Biochemist: The target is a SPOR domain-containing protein: MSTLCFSVGRYVVSPLTRRLDDGAYSASVSIRSGRGQASSDRVLRLIGRFTTADSALSHAAAQGRAWVHGACGA

The starting antibody Fv, with heavy chain (HC) and light chain (LC) each numbered sequentially, is: VH: QVQLQESGPGLVKPSQTLSLTCSFSGFSLSTIGVGIGWIRQPSGKGLEWLAHIDYEDDKYYNPSLKSRLTISKDTSKNQVSLKITSVTAADTAVYFCAHLNLLTLAFDYWGQGTLVTVSS VL: DIQMTQSTSSLSASVGDRVTITCRASQSIYVFLNWYQQKPGKAVKLLIYYASKLESGVPSRFSGSGSGTDYTLTISSLQQEDFATYFCQQGLSNSSTFGQGTKLEIK

Here is the predicted structure of the unmutated complex.
Amino acid sequence: MSTLCFSVGRYVVSPLTRRLDDGAYSASVSIRSGRGQASSDRVLRLIGRFTTADSALSHAAAQGRAWVHGACGA
Amino acid sequence: QVQLQESGPGLVKPSQTLSLTCSFSGFSLSTIGVGIGWIRQPSGKGLEWLAHIDYEDDKYYNPSLKSRLTISKDTSKNQVSLKITSVTAADTAVYFCAHLNLLTLAFDYWGQGTLVTVSS
Amino acid sequence: DIQMTQSTSSLSASVGDRVTITCRASQSIYVFLNWYQQKPGKAVKLLIYYASKLESGVPSRFSGSGSGTDYTLTISSLQQEDFATYFCQQGLSNSSTFGQGTKLEIK
């Protein structure tokens, strides 16, 4: 599965997924400051199970952008 | 309630600077998650994004035009401005401003557009 | 730069038809795909965001689908007012890019 990252302001957002034992997918998102060694790396584990890796990654991407802008995801 | 209106010179001579103003109401550019963008459309052609500016004063430009573009805002007047330097006939187009939702990067409300013609 | 391709520049259809318009991204944009409708003399209108979410006030005959690189806009039963040009646009990168547009014409 392709794992793209993208910028939101000064942050780099990296969606993540993992296949679960029942064949569903979990979603997580890594949010990093764009600063070098003094990184503020953060991984958010998201609620929900997804039928495909793409849907999990899409959810993670949307939630990561919402976190950066201080908004709750829909 | 959300309204945007473009104003511009109508006619500009080649090599001059094109100045456009977006006046808006029904929202504030100081609201979290809000931006304003400029999109243009030459006659009979598609939409081309030019630039946008957001509530934190972060500015983004179309890479192919970036050396010629300057976007700025005046939050107290509810206005956003775009300047395009060294214009040519290729800059003849209808110019739109639009409200930008930073969560979706969608332009959810558009002005009616203003025609700018670059002609000698 | 993320390029958006609408391979069909125009379509002819009749009222009542089911119409599908396609859009392809040069790389995965997850679901950050927006659809717009443009009619002559009217403001451009957002129809769909997040590939499949209907903007408020948009009739339910419009739907969107897709993820990754391939996306579709579907009009389930075409109405007279739906004859317009439709654009896709990627919302992943701050360097927004639009597809070339697909003009939907009366047959």

How does it sit?

Structural biologist: All structures and outcomes here are computed, not measured. LC Tyr30, Phe32 and Leu92 gather around target Phe6, with the first two reaching a neighbouring helix. Target Arg65 hydrogen-bonds to the backbones of LC Gly91, LC Leu92 and HC Leu103, while HC Leu102 and Leu103 lie against target His69.

Biochemist: LC Leu92 touches target Phe6. Give me a call on leucine 92 to glutamine: keep, cut, or indifferent?

Structural biologist: Cut; predicted binding worsens greatly. No reliable pose emerges, but a polar amide probably suits that ring poorly.

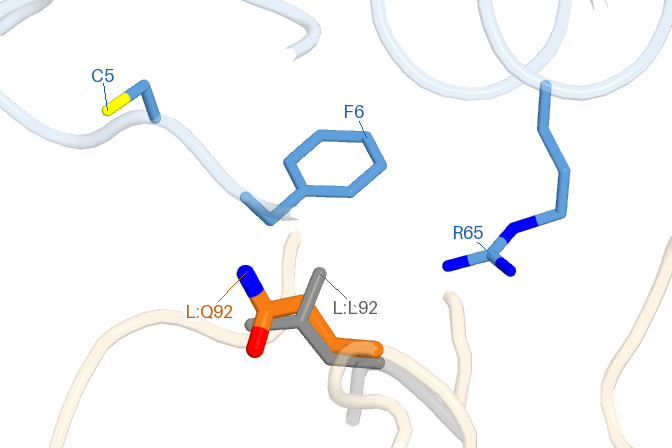
LC leucine 92 to glutamine near target Phe6 and Arg65, with the old side chain gray, the new orange and target residues blue. Dashes in these pictures mark polar contacts in a single prediction; only those that persist from model to model count as bonds in the text.

Biochemist: If LC leucine 92 to tyrosine were adopted at that same contact, would it be worth keeping?

Structural biologist: No, predicted binding declines. The placement is uncertain; tyrosine may preserve more nonpolar contact than glutamine yet fit less well than leucine.

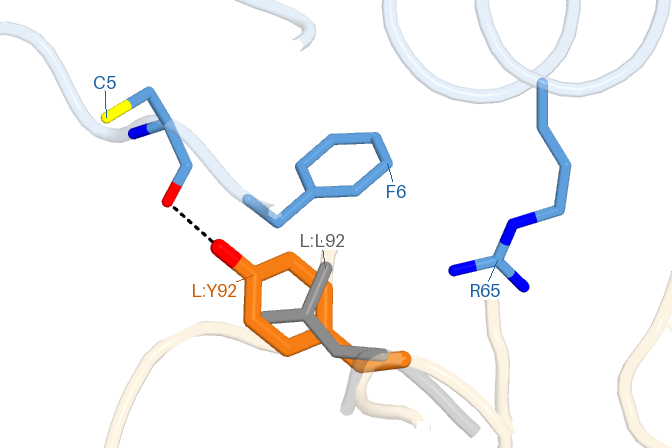
LC leucine 92 to tyrosine near target Phe6 and Arg65.

Biochemist: LC Val31 touches target Ser58, and LC Phe32 meets target Phe6, Ala61, Ala62 and Arg65. Say what LC valine 31 to aspartate and phenylalanine 32 to leucine do, alongside HC serine 30 to isoleucine and LC alanine 51 to threonine, at positions without stable contacts.

Structural biologist: They greatly loosen the predicted interaction. With no dependable pose, this design cannot single out a cause.

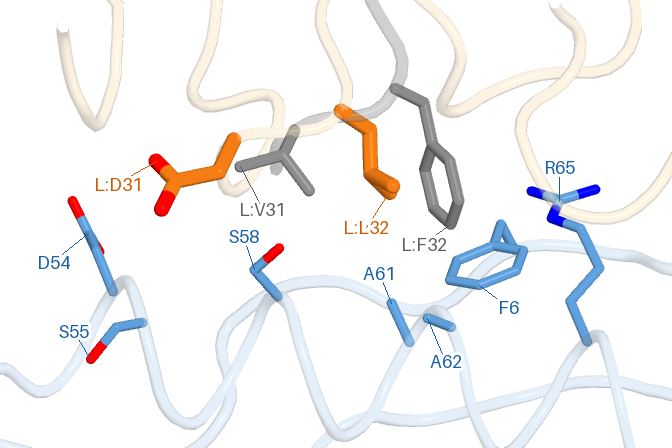
LC phenylalanine 32 to leucine and valine 31 to aspartate near target Phe6, Ser58 and Arg65.

Biochemist: Summarise the consequence of just LC phenylalanine 32 to tyrosine, against those helix alanines.

Structural biologist: Sharply reduced predicted binding, with no trustworthy pose. The added hydroxyl may lack room or a polar partner.

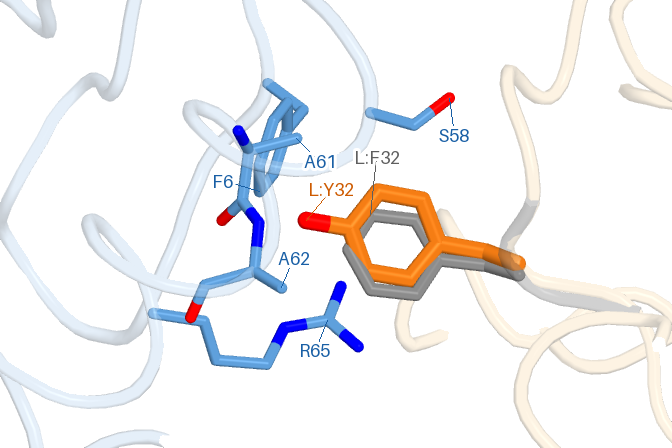
LC phenylalanine 32 to tyrosine, overlaid on the earlier design's pose, near target Phe6, Ala61 and Ala62.

Biochemist: How does LC phenylalanine 32 to leucine alone, on that same patch, rank against the best design so far?

Structural biologist: Far below in predicted binding, with the docking unresolved. Leucine probably cannot replace the flat ring, which could suffice to explain the earlier combination's loss.

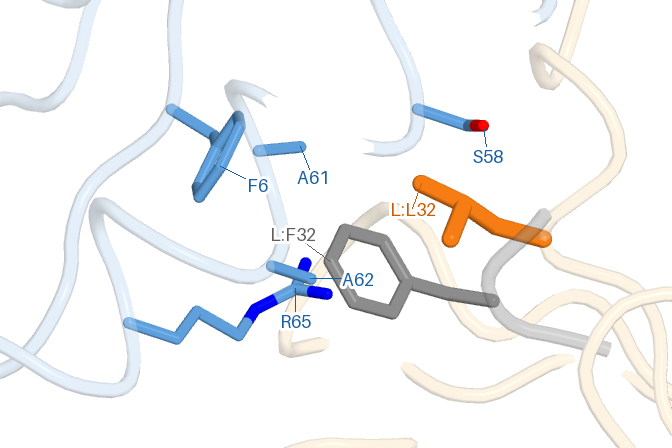
LC phenylalanine 32 to leucine near target Phe6, Ala61 and Ala62.

Biochemist: LC Tyr30 touches target Leu4, Phe6, Pro15, Leu57, Ser58 and Ala61, and hydrogen-bonds to Leu4's backbone. Does tyrosine 30 to isoleucine make a weaker binder?

Structural biologist: No, predicted binding is about unchanged, so tyrosine stays. Isoleucine retains only target Leu4 and Phe6, but LC Tyr50 picks up target Ala62, perhaps compensating.

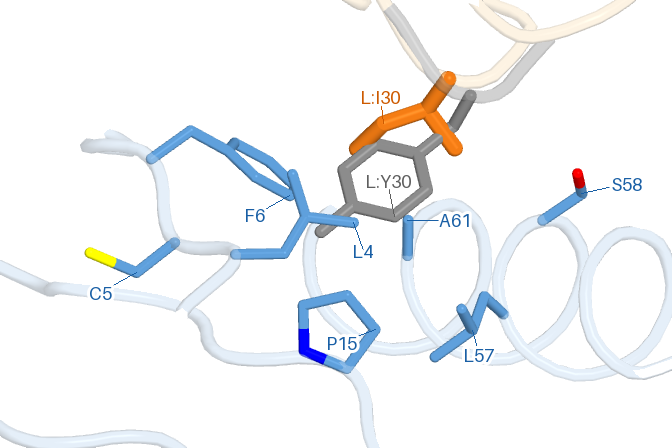
LC tyrosine 30 to isoleucine near target Leu4, Phe6 and Leu57.

Biochemist: HC Thr104 grazes target Arg65, LC Val31 meets target Ser58, and LC Ser52 and Ser95 lack stable contacts. Keep, cut, or indifferent: HC threonine 104 to isoleucine with LC valine 31 to aspartate, serine 52 to aspartate and serine 95 to proline?

Structural biologist: Cut; predicted binding worsens greatly. No clear pose survives to show which mutation matters.

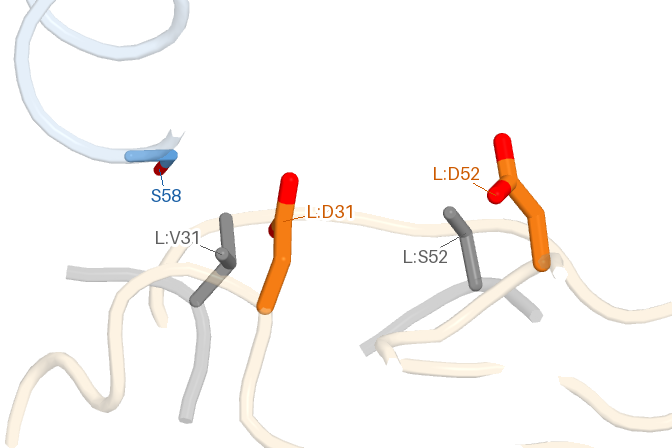
LC valine 31 to aspartate and serine 52 to aspartate, with target Ser58.

Biochemist: Would LC tyrosine 30 to valine, on the patch around target Leu4, be worth keeping?

Structural biologist: No, predicted binding declines. The pose is uncertain, but valine may be too short to reach what isoleucine can.

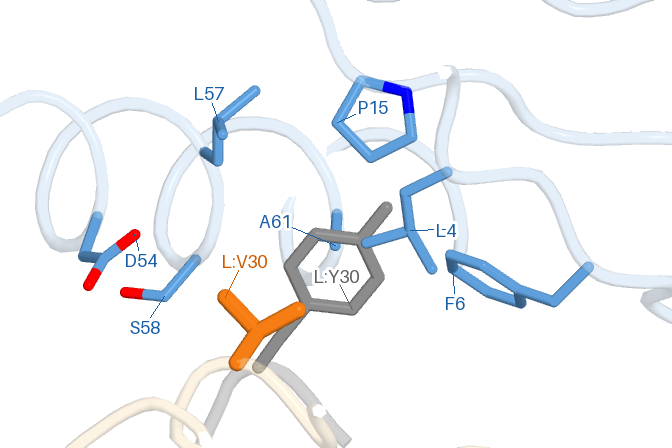
LC tyrosine 30 to valine near target Leu4, Phe6 and Leu57.

Biochemist: Say what LC tyrosine 30 to asparagine does on that patch.

Structural biologist: It greatly loosens the modelled interaction, leaving no reliable pose. The series suggests this position needs nonpolar bulk, and asparagine is small and polar.

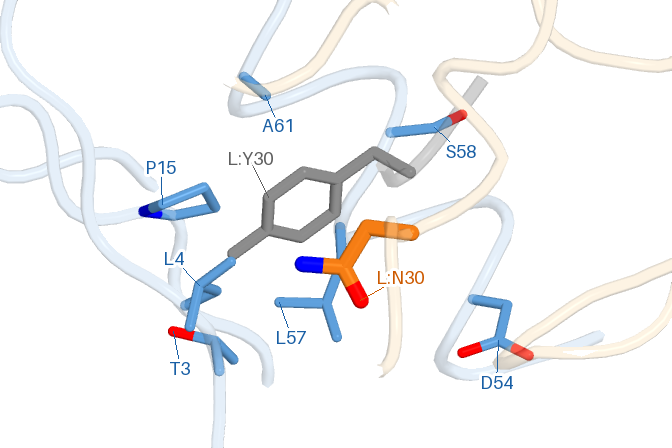
LC tyrosine 30 to asparagine near target Leu4, Pro15 and Leu57.

Biochemist: HC Leu102 rests against target His69. Summarise the consequence of leucine 102 to alanine.

Structural biologist: Enhanced predicted binding, making this the best design so far. Alanine still touches His69, while HC Leu103 loses target Ala71. A smaller side chain may let the loop settle, though the contacts don't explain the gain.

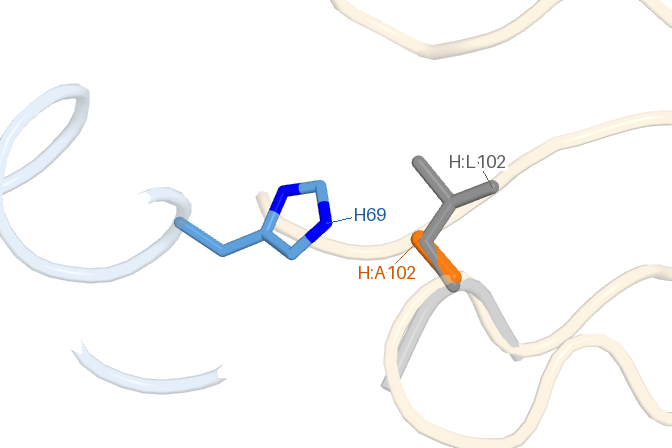
HC leucine 102 to alanine near target His69.

Biochemist: LC Phe32 now touches target Ala61, Ala62 and Arg65. How does phenylalanine 32 to methionine rank against the best design so far?

Structural biologist: Far below in predicted binding. Methionine keeps the alanines but loses Arg65, and LC Tyr30 loses target Phe6, although HC Tyr60 gains a hydrogen bond to target Gly9's backbone. The rigid phenyl ring probably supports the surrounding packing.

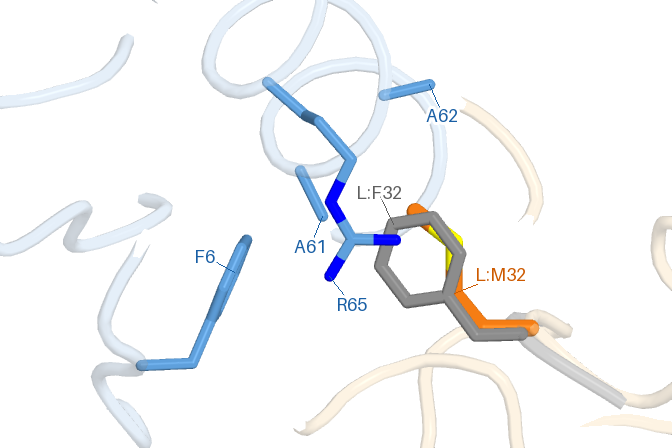
LC phenylalanine 32 to methionine near target Ala61, Ala62 and Arg65.

Biochemist: HC Ile32 touches target Gly73, LC Val31 and Phe32 meet the helix, and LC Ser93 has no stable contact. Does HC isoleucine 32 to serine with LC valine 31 to asparagine, phenylalanine 32 to leucine and serine 93 to phenylalanine make a weaker binder?

Structural biologist: Yes, predicted to be much weaker, with no dependable pose. Losing LC Phe32 is the likely suspect, since that mutation is damaging alone.

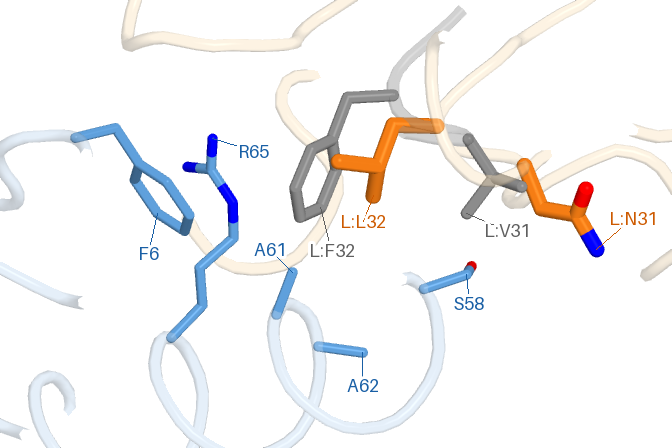
LC phenylalanine 32 to leucine and valine 31 to asparagine near target Ser58, Ala62 and Arg65.

Biochemist: Give me a call on LC valine 31 to aspartate alone, at the contact with target Ser58.

Structural biologist: Keep; predicted binding improves, and it carries forward. Aspartate still touches Ser58, while LC Tyr50 gains a hydrogen bond to that serine's backbone and contact with target Ala62. A polar neighbour may help it settle against the helix. The earlier combinations may have masked this benefit.

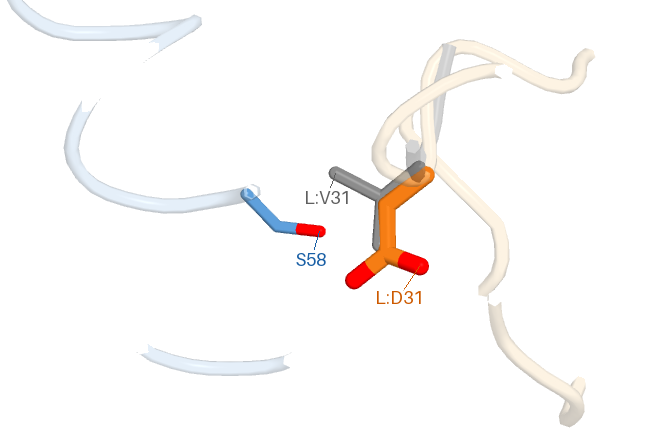
LC valine 31 to aspartate near target Ser58.

Biochemist: HC Asp58 only brushes target Gly9. Would aspartate 58 to serine be worth keeping?

Structural biologist: Not especially; predicted binding barely changes, so aspartate stays. Serine makes no lasting contact, suggesting a peripheral position.

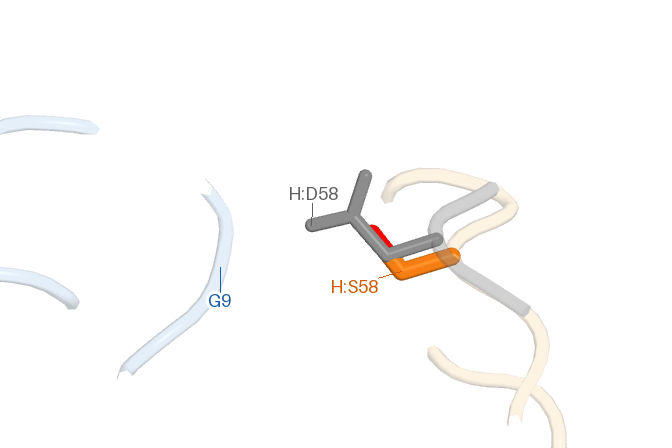
HC aspartate 58 to serine, with target Gly9.

Biochemist: HC Tyr55 hydrogen-bonds to target His69, and HC Leu103 touches target Arg65, Ala66 and His69. LC Ser28 grazes target Leu4, and LC Leu92 meets target Phe6. Say what HC tyrosine 55 to arginine and leucine 103 to isoleucine do with LC serine 28 to threonine and leucine 92 to isoleucine.

Structural biologist: They greatly loosen the predicted interaction. HC Arg55 loses His69, and HC Ile103 loses packing against Arg65 but keeps its backbone hydrogen bond. LC Thr28 rests on Leu4, and LC Ile92 preserves leucine's contacts. The HC losses are plausible causes, but neither is isolated.

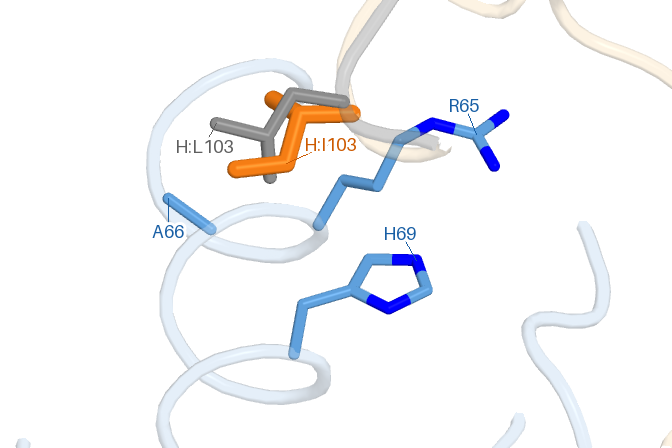
HC leucine 103 to isoleucine near target Arg65, Ala66 and His69.

Biochemist: HC Tyr60 skims target Gly9, LC Asn94 skims target Ser7, and HC Ile36 and LC Ser95 lack stable contacts. Summarise HC isoleucine 36 to valine and tyrosine 60 to phenylalanine with LC asparagine 94 to glutamate and serine 95 to threonine.

Structural biologist: Enhanced predicted binding, and all four carry forward. LC Glu94 lies against target Val8 and hydrogen-bonds to Gly9's backbone; the others make no lasting contact. Glutamate's longer reach may help, but the credit belongs to the group.

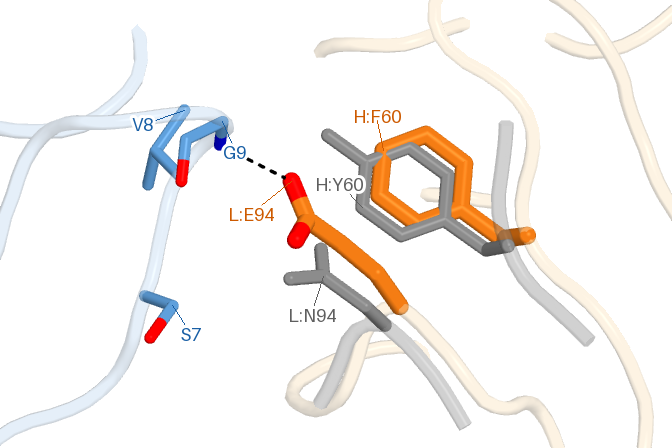
LC asparagine 94 to glutamate and HC tyrosine 60 to phenylalanine, with target Ser7, Val8 and Gly9.

Biochemist: HC Tyr55 and Ala102 touch target His69, HC Leu105 meets target Arg65, and LC Tyr30 covers its patch while hydrogen-bonding to target Thr3 and Leu4. How does HC tyrosine 55 to histidine, alanine 102 to glutamine and leucine 105 to tyrosine with LC tyrosine 30 to threonine rank?

Structural biologist: Far below the best design so far in predicted binding. HC His55 loses His69, LC Thr30 loses both those hydrogen bonds plus target Phe6 and Pro15, and LC Gln27 loses Leu4. HC Tyr105 retains Arg65. New hydrogen bonds, from HC Gln102's backbone to His69 and LC Asp31 to target Ser58, apparently cannot compensate.

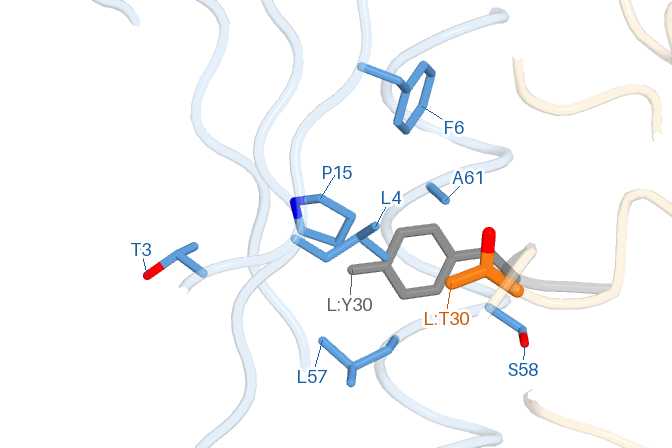
LC tyrosine 30 to threonine near target Thr3, Leu4, Phe6 and Pro15.

Biochemist: HC Ile32 now just brushes target His69. Does isoleucine 32 to serine alone make a weaker binder?

Structural biologist: No, predicted binding is essentially unchanged, so isoleucine stays. Serine hydrogen-bonds to His69's backbone, perhaps only repaying the cost of displacing water.

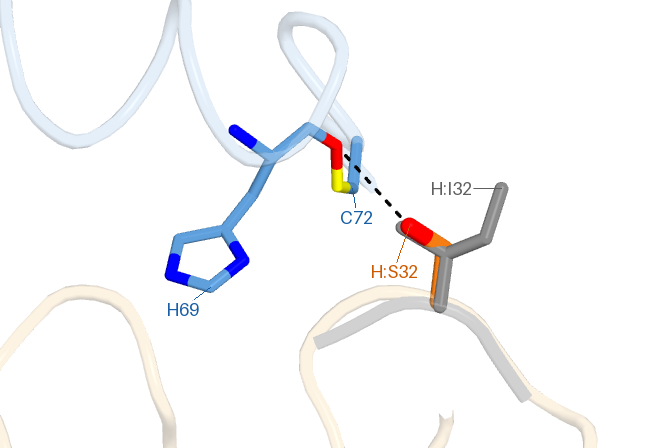
HC isoleucine 32 to serine near target His69 and Cys72.

Biochemist: Which design is best overall?

Structural biologist: The one with HC Val36, Phe60 and Ala102 and LC Asp31, Glu94 and Thr95. Its interface is confidently modelled, and it is predicted to bind far better than the start: VH: QVQLQESGPGLVKPSQTLSLTCSFSGFSLSTIGVGVGWIRQPSGKGLEWLAHIDYEDDKFYNPSLKSRLTISKDTSKNQVSLKITSVTAADTAVYFCAHLNALTLAFDYWGQGTLVTVSS VL: DIQMTQSTSSLSASVGDRVTITCRASQSIYDFLNWYQQKPGKAVKLLIYYASKLESGVPSRFSGSGSGTDYTLTISSLQQEDFATYFCQQGLSETSTFGQGTKLEIK

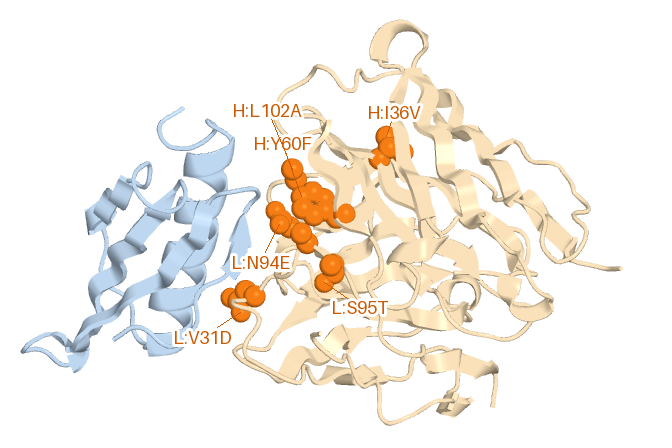
The whole final complex, with the target pale blue, the binder pale orange and side chains that differ from the start as orange spheres.

Biochemist: What does this target want from a binder?

Structural biologist: The predictions favor a nonpolar core over target Phe6 and the adjacent helix: phenylalanine at LC 32, leucine at LC 92, and tyrosine or isoleucine at LC 30. Backbone hydrogen bonds hold target Arg65, while HC Tyr55, Leu103 and a small Ala102 meet target His69. At the rim, they favor aspartate at LC 31 and possibly glutamate at LC 94. They argue against even conservative replacements of LC Phe32, small or polar residues at LC 30 in place of its ring, glutamine or tyrosine at LC 92, and assuming that an extra hydrogen bond must help.